The target in these notes is a DUF4160 domain-containing protein from the Bacteroidota/Chlorobiota group; the sequence shown may be one domain of it. The binder is a nanobody, a single antibody domain that reaches its target mainly through three loops, CDR1, CDR2 and CDR3. Structures and outcomes alike were computed, not measured: each variant was judged by how a structure prediction model rated its interface with the target. Whether any of these designs really binds is unknown.

Target sequence: MPTVFEILGYRFFFYSNESNEPIHVHVEKGDAEAKIWMNPILEQYAYGFKSRERKEIIKLAKENSDKIIKSWNEHFKK
Starting nanobody sequence: QVQLQESGGGLVQAGGSLRLSCTVSGRTASIKSMGWFRQAAGKGREFVAAMNTIDGRTYHTDSVKGRFTISKDSAKNTMYLQMNSLKPEDTAVYYCAHSRHYELQYMDQDDLNWGQGTQVTVSS

This is the structural model for those sequences.
Amino acid sequence: MPTVFEILGYRFFFYSNESNEPIHVHVEKGDAEAKIWMNPILEQYAYGFKSRERKEIIKLAKENSDKIIKSWNEHFKK
Amino acid sequence: QVQLQESGGGLVQAGGSLRLSCTVSGRTASIKSMGWFRQAAGKGREFVAAMNTIDGRTYHTDSVKGRFTISKDSAKNTMYLQMNSLKPEDTAVYYCAHSRHYELQYMDQDDLNWGQGTQVTVSS
């Protein structure tokens, strides 16, 4: 499951076989995991994250959207 | 750490039903998703059904939708695959799998934790 980047203890990554889904990113920290759609940027789920962390994750996804989209296209050849 | 034991496979006529069981033991708190995969002779292992064990959301591959149902009995630490309206093309070894991630259906199969498999044979 390829890492896109890691910041503030959040690992932003893709599952290996998601090429048929709309562009999104997974975020993990410890046992917590979130799934964030990228177009538009929306939380699908966020298990184990606190409210502050969920807001921070969305902010980081927005700030790094160009990198996430570029990495998605590179990993899934889109 | 975590042990999986499948049961319930066997020989069945086309149109028949079987229920597969996967009993989980050990450190089950780490499990976030579970699922069933199958491997027909001479083919790769393919996804059948998955469950997010935390919220109970389920996913089924298109060829089994409406026929197969994944479910869980949390008191027994057992996941089931109810297989109805079986077809000869459902013949395969069925594997239980688990993961610490929530969507094991999209994971590399080498990153999953596998059971031993149970044979299902559907005769015409």

Numbering runs sequentially along each chain, so nanobody positions do not follow an antibody numbering scheme.

The site on the target combined strands and loops. Its strands supplied aromatic residues (F13, Y45, Y47), acids (E28, E33), bases (R11, K35) and two histidines (H24, H26). Its loops added M1, Y15, S16 and N17, plus the acids E18, E21 and D31. A binder therefore met greasy, aromatic surface and a good deal of negative charge side by side.

The starting nanobody covered this site mostly with CDR3. Its H101 packed against the target's M1, F13 and Y15 and hydrogen-bonded to E28. Y102 lay against E33, Y45 and Y47, while E103 formed a salt bridge with K35. Y106 sat among Y15, N17, E18 and E21, and M107 covered M1 and Y15. From CDR2, D55 hydrogen-bonded to Y47. This was the first baseline; each candidate below was compared with the best design so far.

The first candidate carried two CDR3 swaps, R100K/M107Y. It was predicted to destabilize the complex strongly, and the baseline stayed as it was. In the baseline, R100 only grazed the target's E28 and G30, whereas M107 packed on M1 and Y15 and made a backbone hydrogen bond to N17. The model could not place the variant reliably, so its new contacts cannot be read. The bulkier, more polar tyrosine may have fitted poorly where methionine had been, but the pair alone does not say which swap mattered.

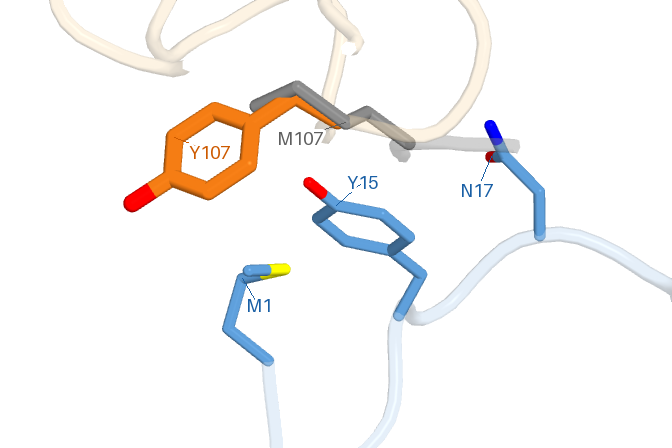
Close-up of M107Y, with the old side chain in gray, the new one in orange and the target's M1, Y15 and N17 in blue. In every panel, a dashed line is a polar contact in that particular model; the description keeps to bonds found in a majority of the models.

The next candidate joined a CDR2 swap to a CDR3 swap, R57T/D111W. It underperformed the baseline in silico by a wide margin and was not carried forward. Neither original residue had done much: R57 brushed the target's Q44 and Y45, and D111 brushed M1. No trustworthy pose emerged for the variant. Replacing a small acid with a large tryptophan could have disturbed the loop, as could losing the arginine's charge; the contacts do not decide between them.

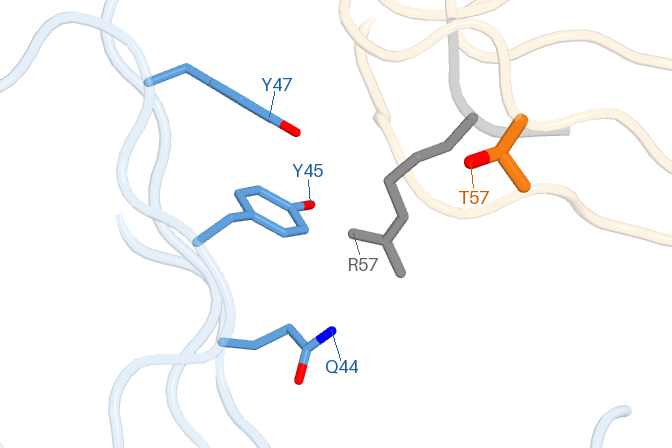
Close-up of R57T near the target's Q44, Y45 and Y47.

Then came a single swap near the end of CDR3, Q109E. Predicted binding was essentially unchanged, so the baseline remained. Position 109 had no lasting contact with the target before or after the swap, which fits the flat result. The neighboring D108 gained a hydrogen bond to the target's N17, with no visible benefit to the ranking.

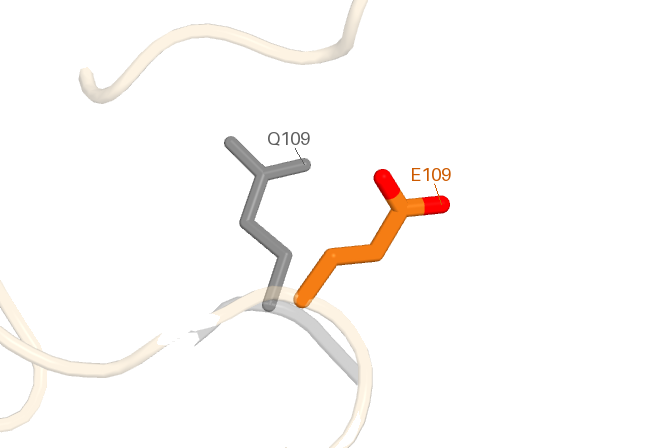
Close-up of Q109E, where no target residue is close enough to be drawn.

Another CDR3 pair followed, E103A/M107L. The model predicted much weaker binding, and the baseline stood. E103 had paired its negative charge with the target's K35 and packed on Y15, K35 and Y45, although the like-charged E18 and E21 were close by. Alanine is small and uncharged, so it could not keep that salt bridge, a plausible part of the cost. Leucine at 107 stayed nonpolar but changed the side chain's shape. With no reliable pose and both swaps made together, the blame cannot be divided.

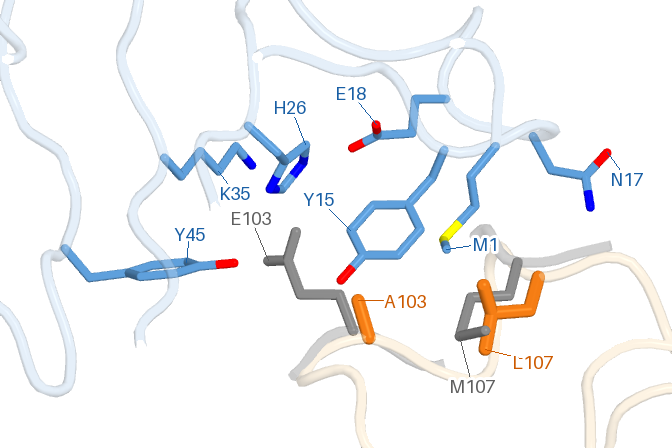
Close-up of E103A/M107L, with the target's M1, Y15, N17, E18, H26, K35 and Y45.

In CDR1, one candidate tested K32Y. It was predicted to weaken binding, and the baseline was kept. K32 had shown no steady contact with the target, and the new tyrosine only skimmed D31. The likeliest reason is charge: lysine's positive charge suits the neighborhood of an acidic residue such as D31, and tyrosine does not supply it. That remains an inference, since the baseline showed no settled contact to lose.

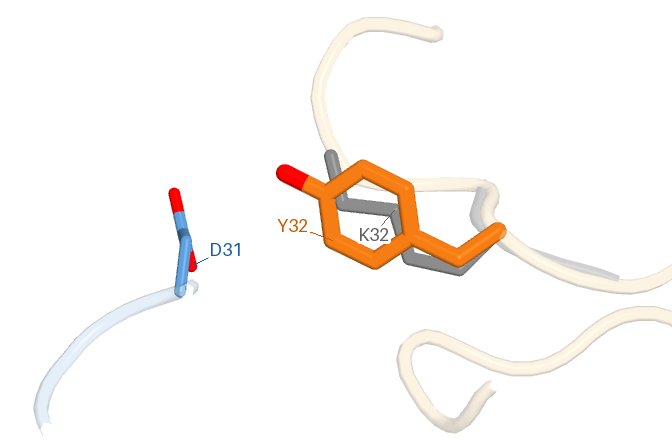
Close-up of K32Y beside the target's D31.

Two neighboring CDR3 residues changed together in Y106I/M107I. This candidate was predicted to be far less stable in complex with the target, so neither swap was retained. Y106 had packed on the target's Y15, N17, E18 and E21, hydrogen-bonded to E21, and joined its backbone to S16 and N17. M107 had covered M1 and Y15. The variant's pose was too uncertain to interpret. Isoleucine cannot make a side-chain hydrogen bond, which may have hurt at 106 among polar and acidic neighbors, but the second swap clouds the reading.

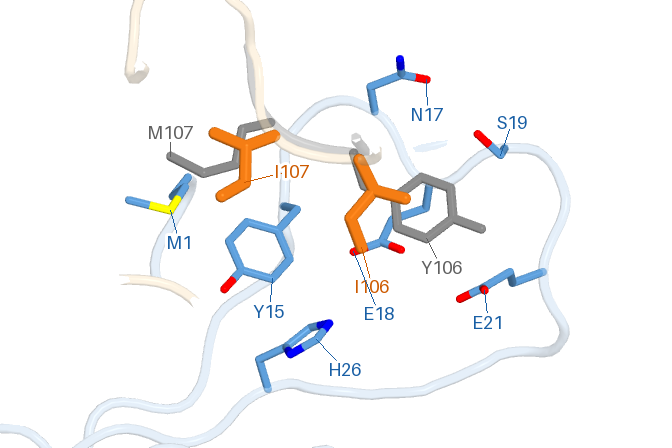
Close-up of Y106I/M107I, with the target's M1, Y15, N17, E18, S19, E21 and H26.

The next candidate, Y102L/D111N, again paired two CDR3 positions. It ranked level with the baseline, which did not change. Y102 had packed on the target's E33, Y45 and Y47, with a backbone hydrogen bond to Y15. Leucine kept all of that packing, and the backbone at 102 now also bonded to E33. K32 gained a hydrogen bond to the backbone of D31, while N111 lost the slight touch D111 had made on M1. A nonpolar side chain evidently could replace the ring against these tyrosines, at least in the model.

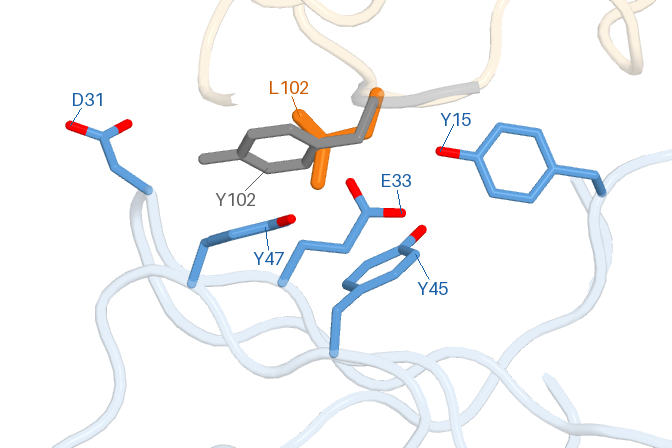
Close-up of Y102L from the paired candidate, with the target's Y15, D31, E33, Y45 and Y47.

Y102L was then tried alone. Again the model predicted no real change in binding, and the baseline held. The contacts were much the same as in the pair: backbone hydrogen bonds to the target's Y15 and E33, packing on E33 and Y45, and the K32 bond to the backbone of D31. Only the packing on Y47 was missing. Leucine was thus tolerated with or without D111N, and the extra hydrogen bonds did not lift the ranking.

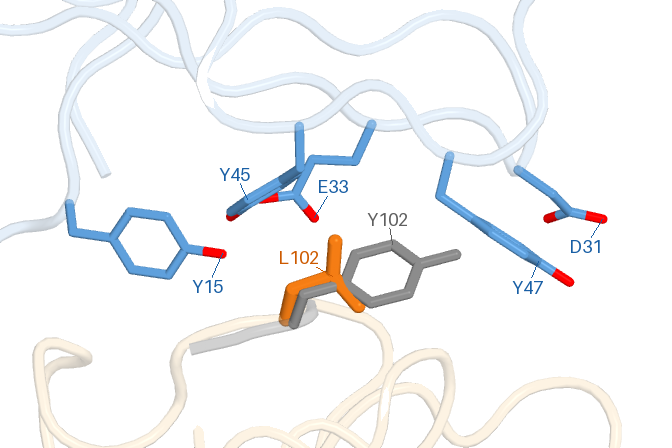
Close-up of Y102L alone, with the target's Y15, D31, E33, Y45 and Y47.

A single CDR3 swap, Y106T, came next. It was predicted to destabilize the complex severely, and Y106 stayed in the baseline. The tyrosine had spanned the target's Y15, N17, E18 and E21, with a hydrogen bond to E21. Threonine kept a hydroxyl but gave up the ring and most of the reach, so size seems to matter here. The model offered no dependable pose to confirm it.

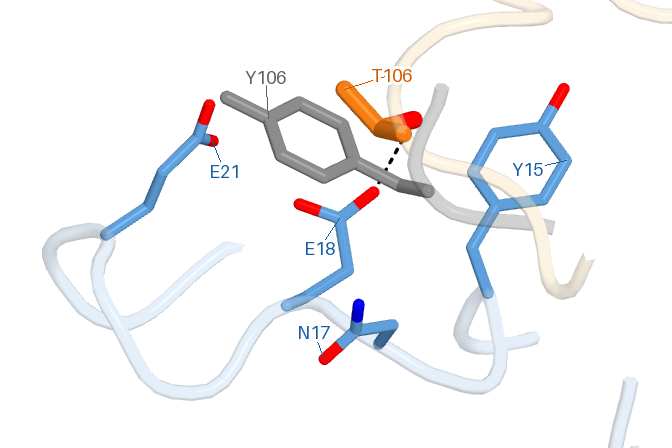
Close-up of Y106T, with the target's Y15, N17, E18 and E21.

At the neighboring position, the candidate was M107T. It underperformed the baseline in silico, a plain loss but not among the most severe, and was left behind. M107 had packed on the target's M1 and Y15. Threonine is shorter and more polar, so it probably covered that nonpolar patch less well. Its placement was uncertain, which leaves the explanation tentative.

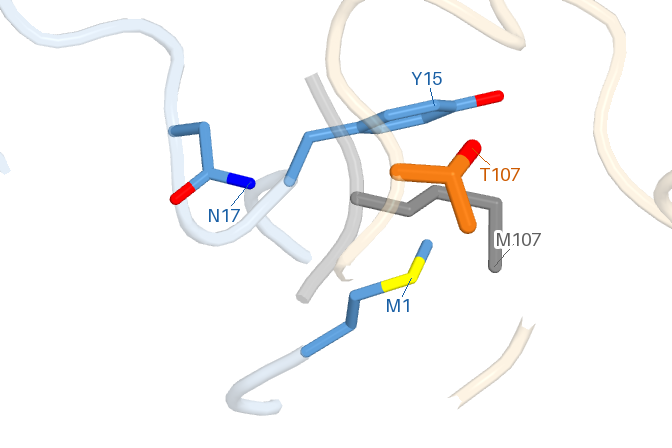
Close-up of M107T, with the target's M1, Y15 and N17.

The next swap, D108N, removed a negative charge from CDR3. Predicted binding held steady, and the baseline was unchanged. Both aspartate and asparagine only brushed the target's S16 and N17. The two are nearly the same size, and with such light contact the lost charge appeared to matter little.

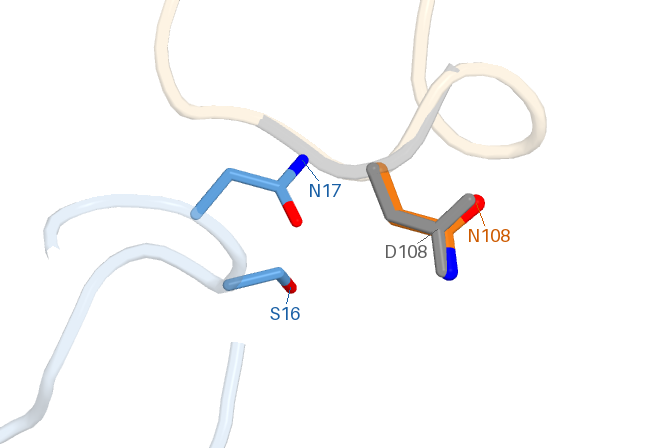
Close-up of D108N, with the target's S16 and N17.

The same position then received a much larger residue in D108Y. This too was predicted to leave binding about where it was, and the baseline remained. Y108 packed on the target's S16, and H101 gained a hydrogen bond to E33. Meanwhile Y106 exchanged its packing on N17 and E18 for S19, and E103 moved away from the like-charged E18. Gains and losses seem to have balanced.

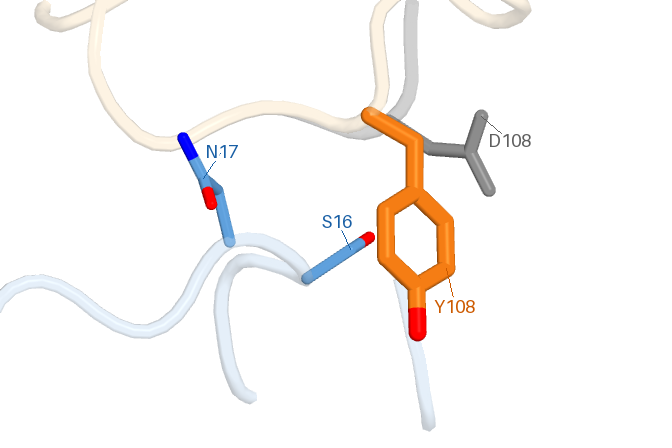
Close-up of D108Y, with the target's S16 and N17.

R100K, seen earlier beside M107Y, was now tested by itself in CDR3. It matched the baseline in silico, so R100 was kept. Arginine had grazed the target's E28 and G30; lysine grazed E33 instead. The positive charge was preserved near acidic residues, which fits the neutral result. It also suggests that M107Y, alone or in combination, accounted for the earlier pair's loss.

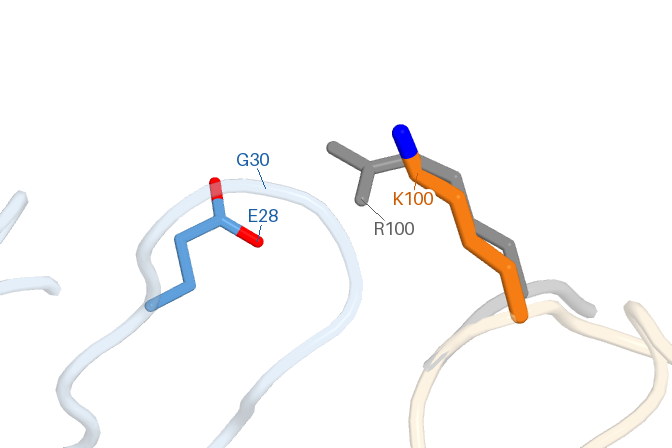
Close-up of R100K, with the target's E28 and G30.

The next candidate combined H101Y/Q109E, both in CDR3. It was predicted to strengthen binding, and both swaps entered the new baseline. H101 had packed on the target's M1, F13 and Y15 and hydrogen-bonded to E28. Y101 kept all of this and added packing on E28, while E109 still made no lasting contact. D108 also packed on S16 and hydrogen-bonded to N17. Since Q109E alone had been neutral, the gain probably came mainly from H101Y, whose larger ring suits an aromatic patch.

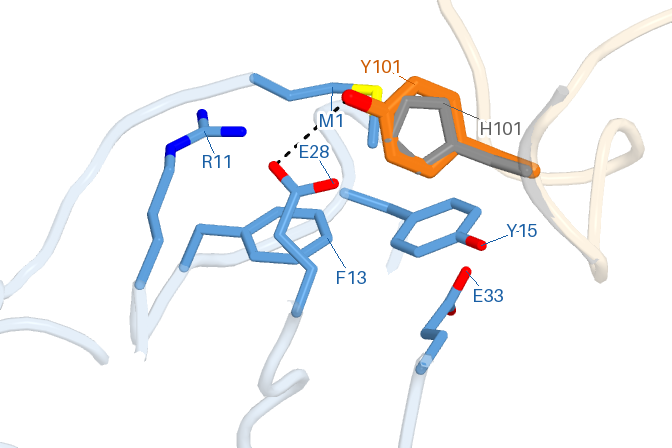
Close-up of H101Y, with the target's M1, R11, F13, Y15, E28 and E33.

On this updated baseline, position 102 in CDR3 was changed again, through Y102I. The candidate outperformed the baseline in silico, and I102 was carried forward. Y102 had packed on the target's E33 and Y47 and made a backbone hydrogen bond to Y15. I102 also reached Y45, and its backbone bonded to both Y15 and E33. K32 hydrogen-bonded to the backbone of D31, and I54 in CDR2 packed on Y47. A nonpolar side chain suits the tyrosines, but leucine had made similar contacts without gain on the earlier baseline, so the contacts do not fully explain isoleucine's advantage.

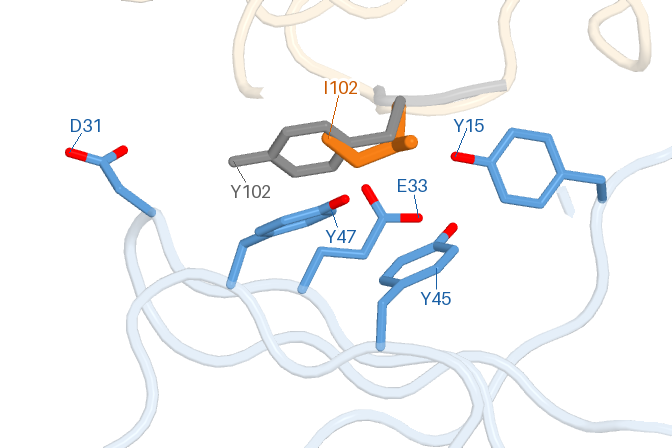
Close-up of Y102I, with the target's Y15, D31, E33, Y45 and Y47.

The next pair was N52A/Y106K, one swap in CDR2 and one in CDR3. It was predicted to stabilize the complex further, and both swaps joined the baseline. N52 had hydrogen-bonded to the target's Y47; A52 made no steady contact, so that bond was lost. K106 gave up the tyrosine's hydrogen bond to E21 but formed salt bridges with E18 and E21, kept its backbone bonds to the S16–N17 stretch, and packed on Y15 and E18. K32 also packed on D31. Lysine's positive charge suits this acidic patch, despite K35 nearby, and may have outweighed the losses, though the swaps were never separated.

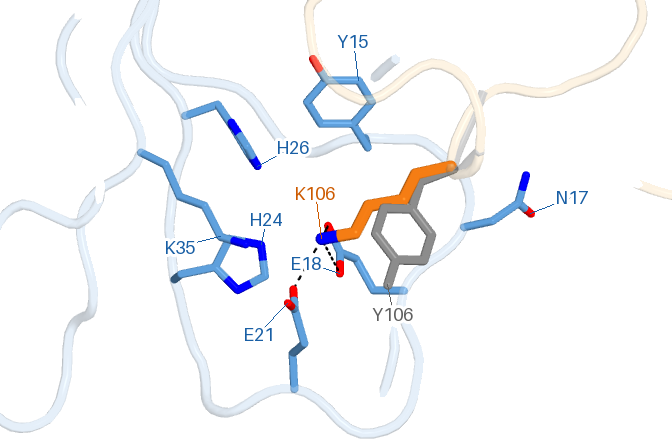
Close-up of Y106K, with the target's Y15, N17, E18, E21, H24, H26 and K35.

Position 101 in CDR3 was revisited with Y101S. Predicted binding became far weaker, and the baseline kept its tyrosine. Y101 had packed on the target's M1, F13, Y15 and E28 and hydrogen-bonded to R11 and E28. S101 retained only packing on Y15, and R100 lost its salt bridge with E28. Serine is probably too small to fill the space the aromatic ring had covered.

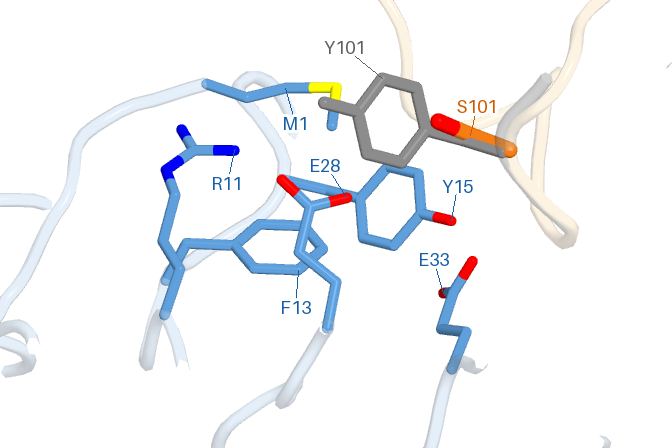
Close-up of Y101S, with the target's M1, R11, F13, Y15, E28 and E33.

Another CDR3 pair, I102D/D111N, was built on the same baseline. It was predicted to destabilize the complex strongly, and neither swap was adopted. I102 had packed on the target's E33, Y45 and Y47, whereas D111 had only brushed M1 and S16. Aspartate would put a negative charge near E33 and remove nonpolar cover from the tyrosines, a likely reason for the loss. D111N had been harmless beside Y102L on the first baseline, which points toward I102D, but the pose was unreliable and the pair was not split here.

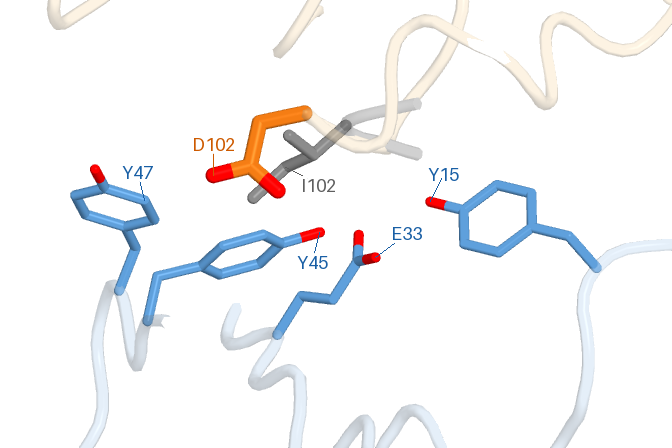
Close-up of I102D laid onto the earlier design's pose, with the target's Y15, E33, Y45 and Y47.

The best design overall was therefore the baseline carrying N52A, H101Y, Y102I, Y106K and Q109E. It was predicted to bind far better than the starting nanobody, with an interface the model placed confidently.

Best nanobody sequence: QVQLQESGGGLVQAGGSLRLSCTVSGRTASIKSMGWFRQAAGKGREFVAAMATIDGRTYHTDSVKGRFTISKDSAKNTMYLQMNSLKPEDTAVYYCAHSRYIELQKMDEDDLNWGQGTQVTVSS

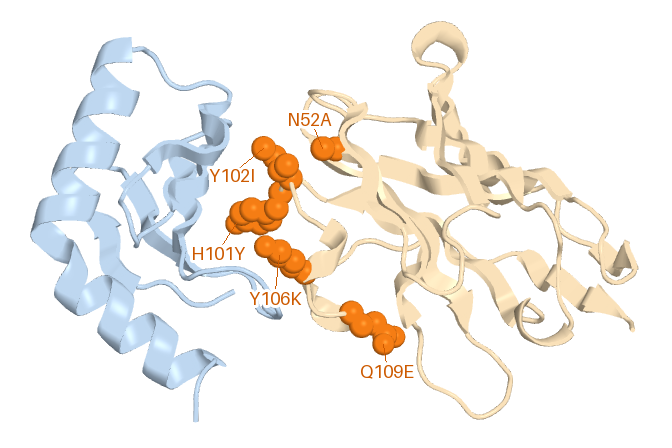
The whole final complex, with the target in pale blue, the binder in pale orange and the side chains that differ from the start as orange spheres.

What, then, did this target want from a binder? The predictions favored a CDR3 that matched each part of the site with its own chemistry. At 101, a large aromatic residue suited the patch formed by the target's M1, F13, Y15 and E28: tyrosine appeared better than histidine, and serine was far too little. At 102, a nonpolar side chain suited Y45 and Y47. Isoleucine was favored, leucine matched the original tyrosine, and aspartate was probably a poor choice beside E33.

At 106, the predictions favored a long side chain able to engage E18 and E21. Lysine did so through charge, though its gain came together with N52A. Threonine did badly by itself, and isoleucine did badly in a pair. At 107, methionine was worth keeping over M1 and Y15: threonine weakened predicted binding alone, while tyrosine, leucine and isoleucine appeared only in pairs that failed badly. E103 was also worth keeping for its salt bridge with K35, although its removal was never tested alone.

Positive charge was favored at the edges. K32 lay near D31, and tyrosine there was predicted to be worse; at 100, arginine and lysine performed alike on the first baseline, with arginine later pairing with E28. Positions 108 and 109 tolerated the swaps tried, so they offered room to vary but little evident gain. The main things to avoid were small residues at 101 and 106, a negative charge at 102, and changes to M107 without a strong reason.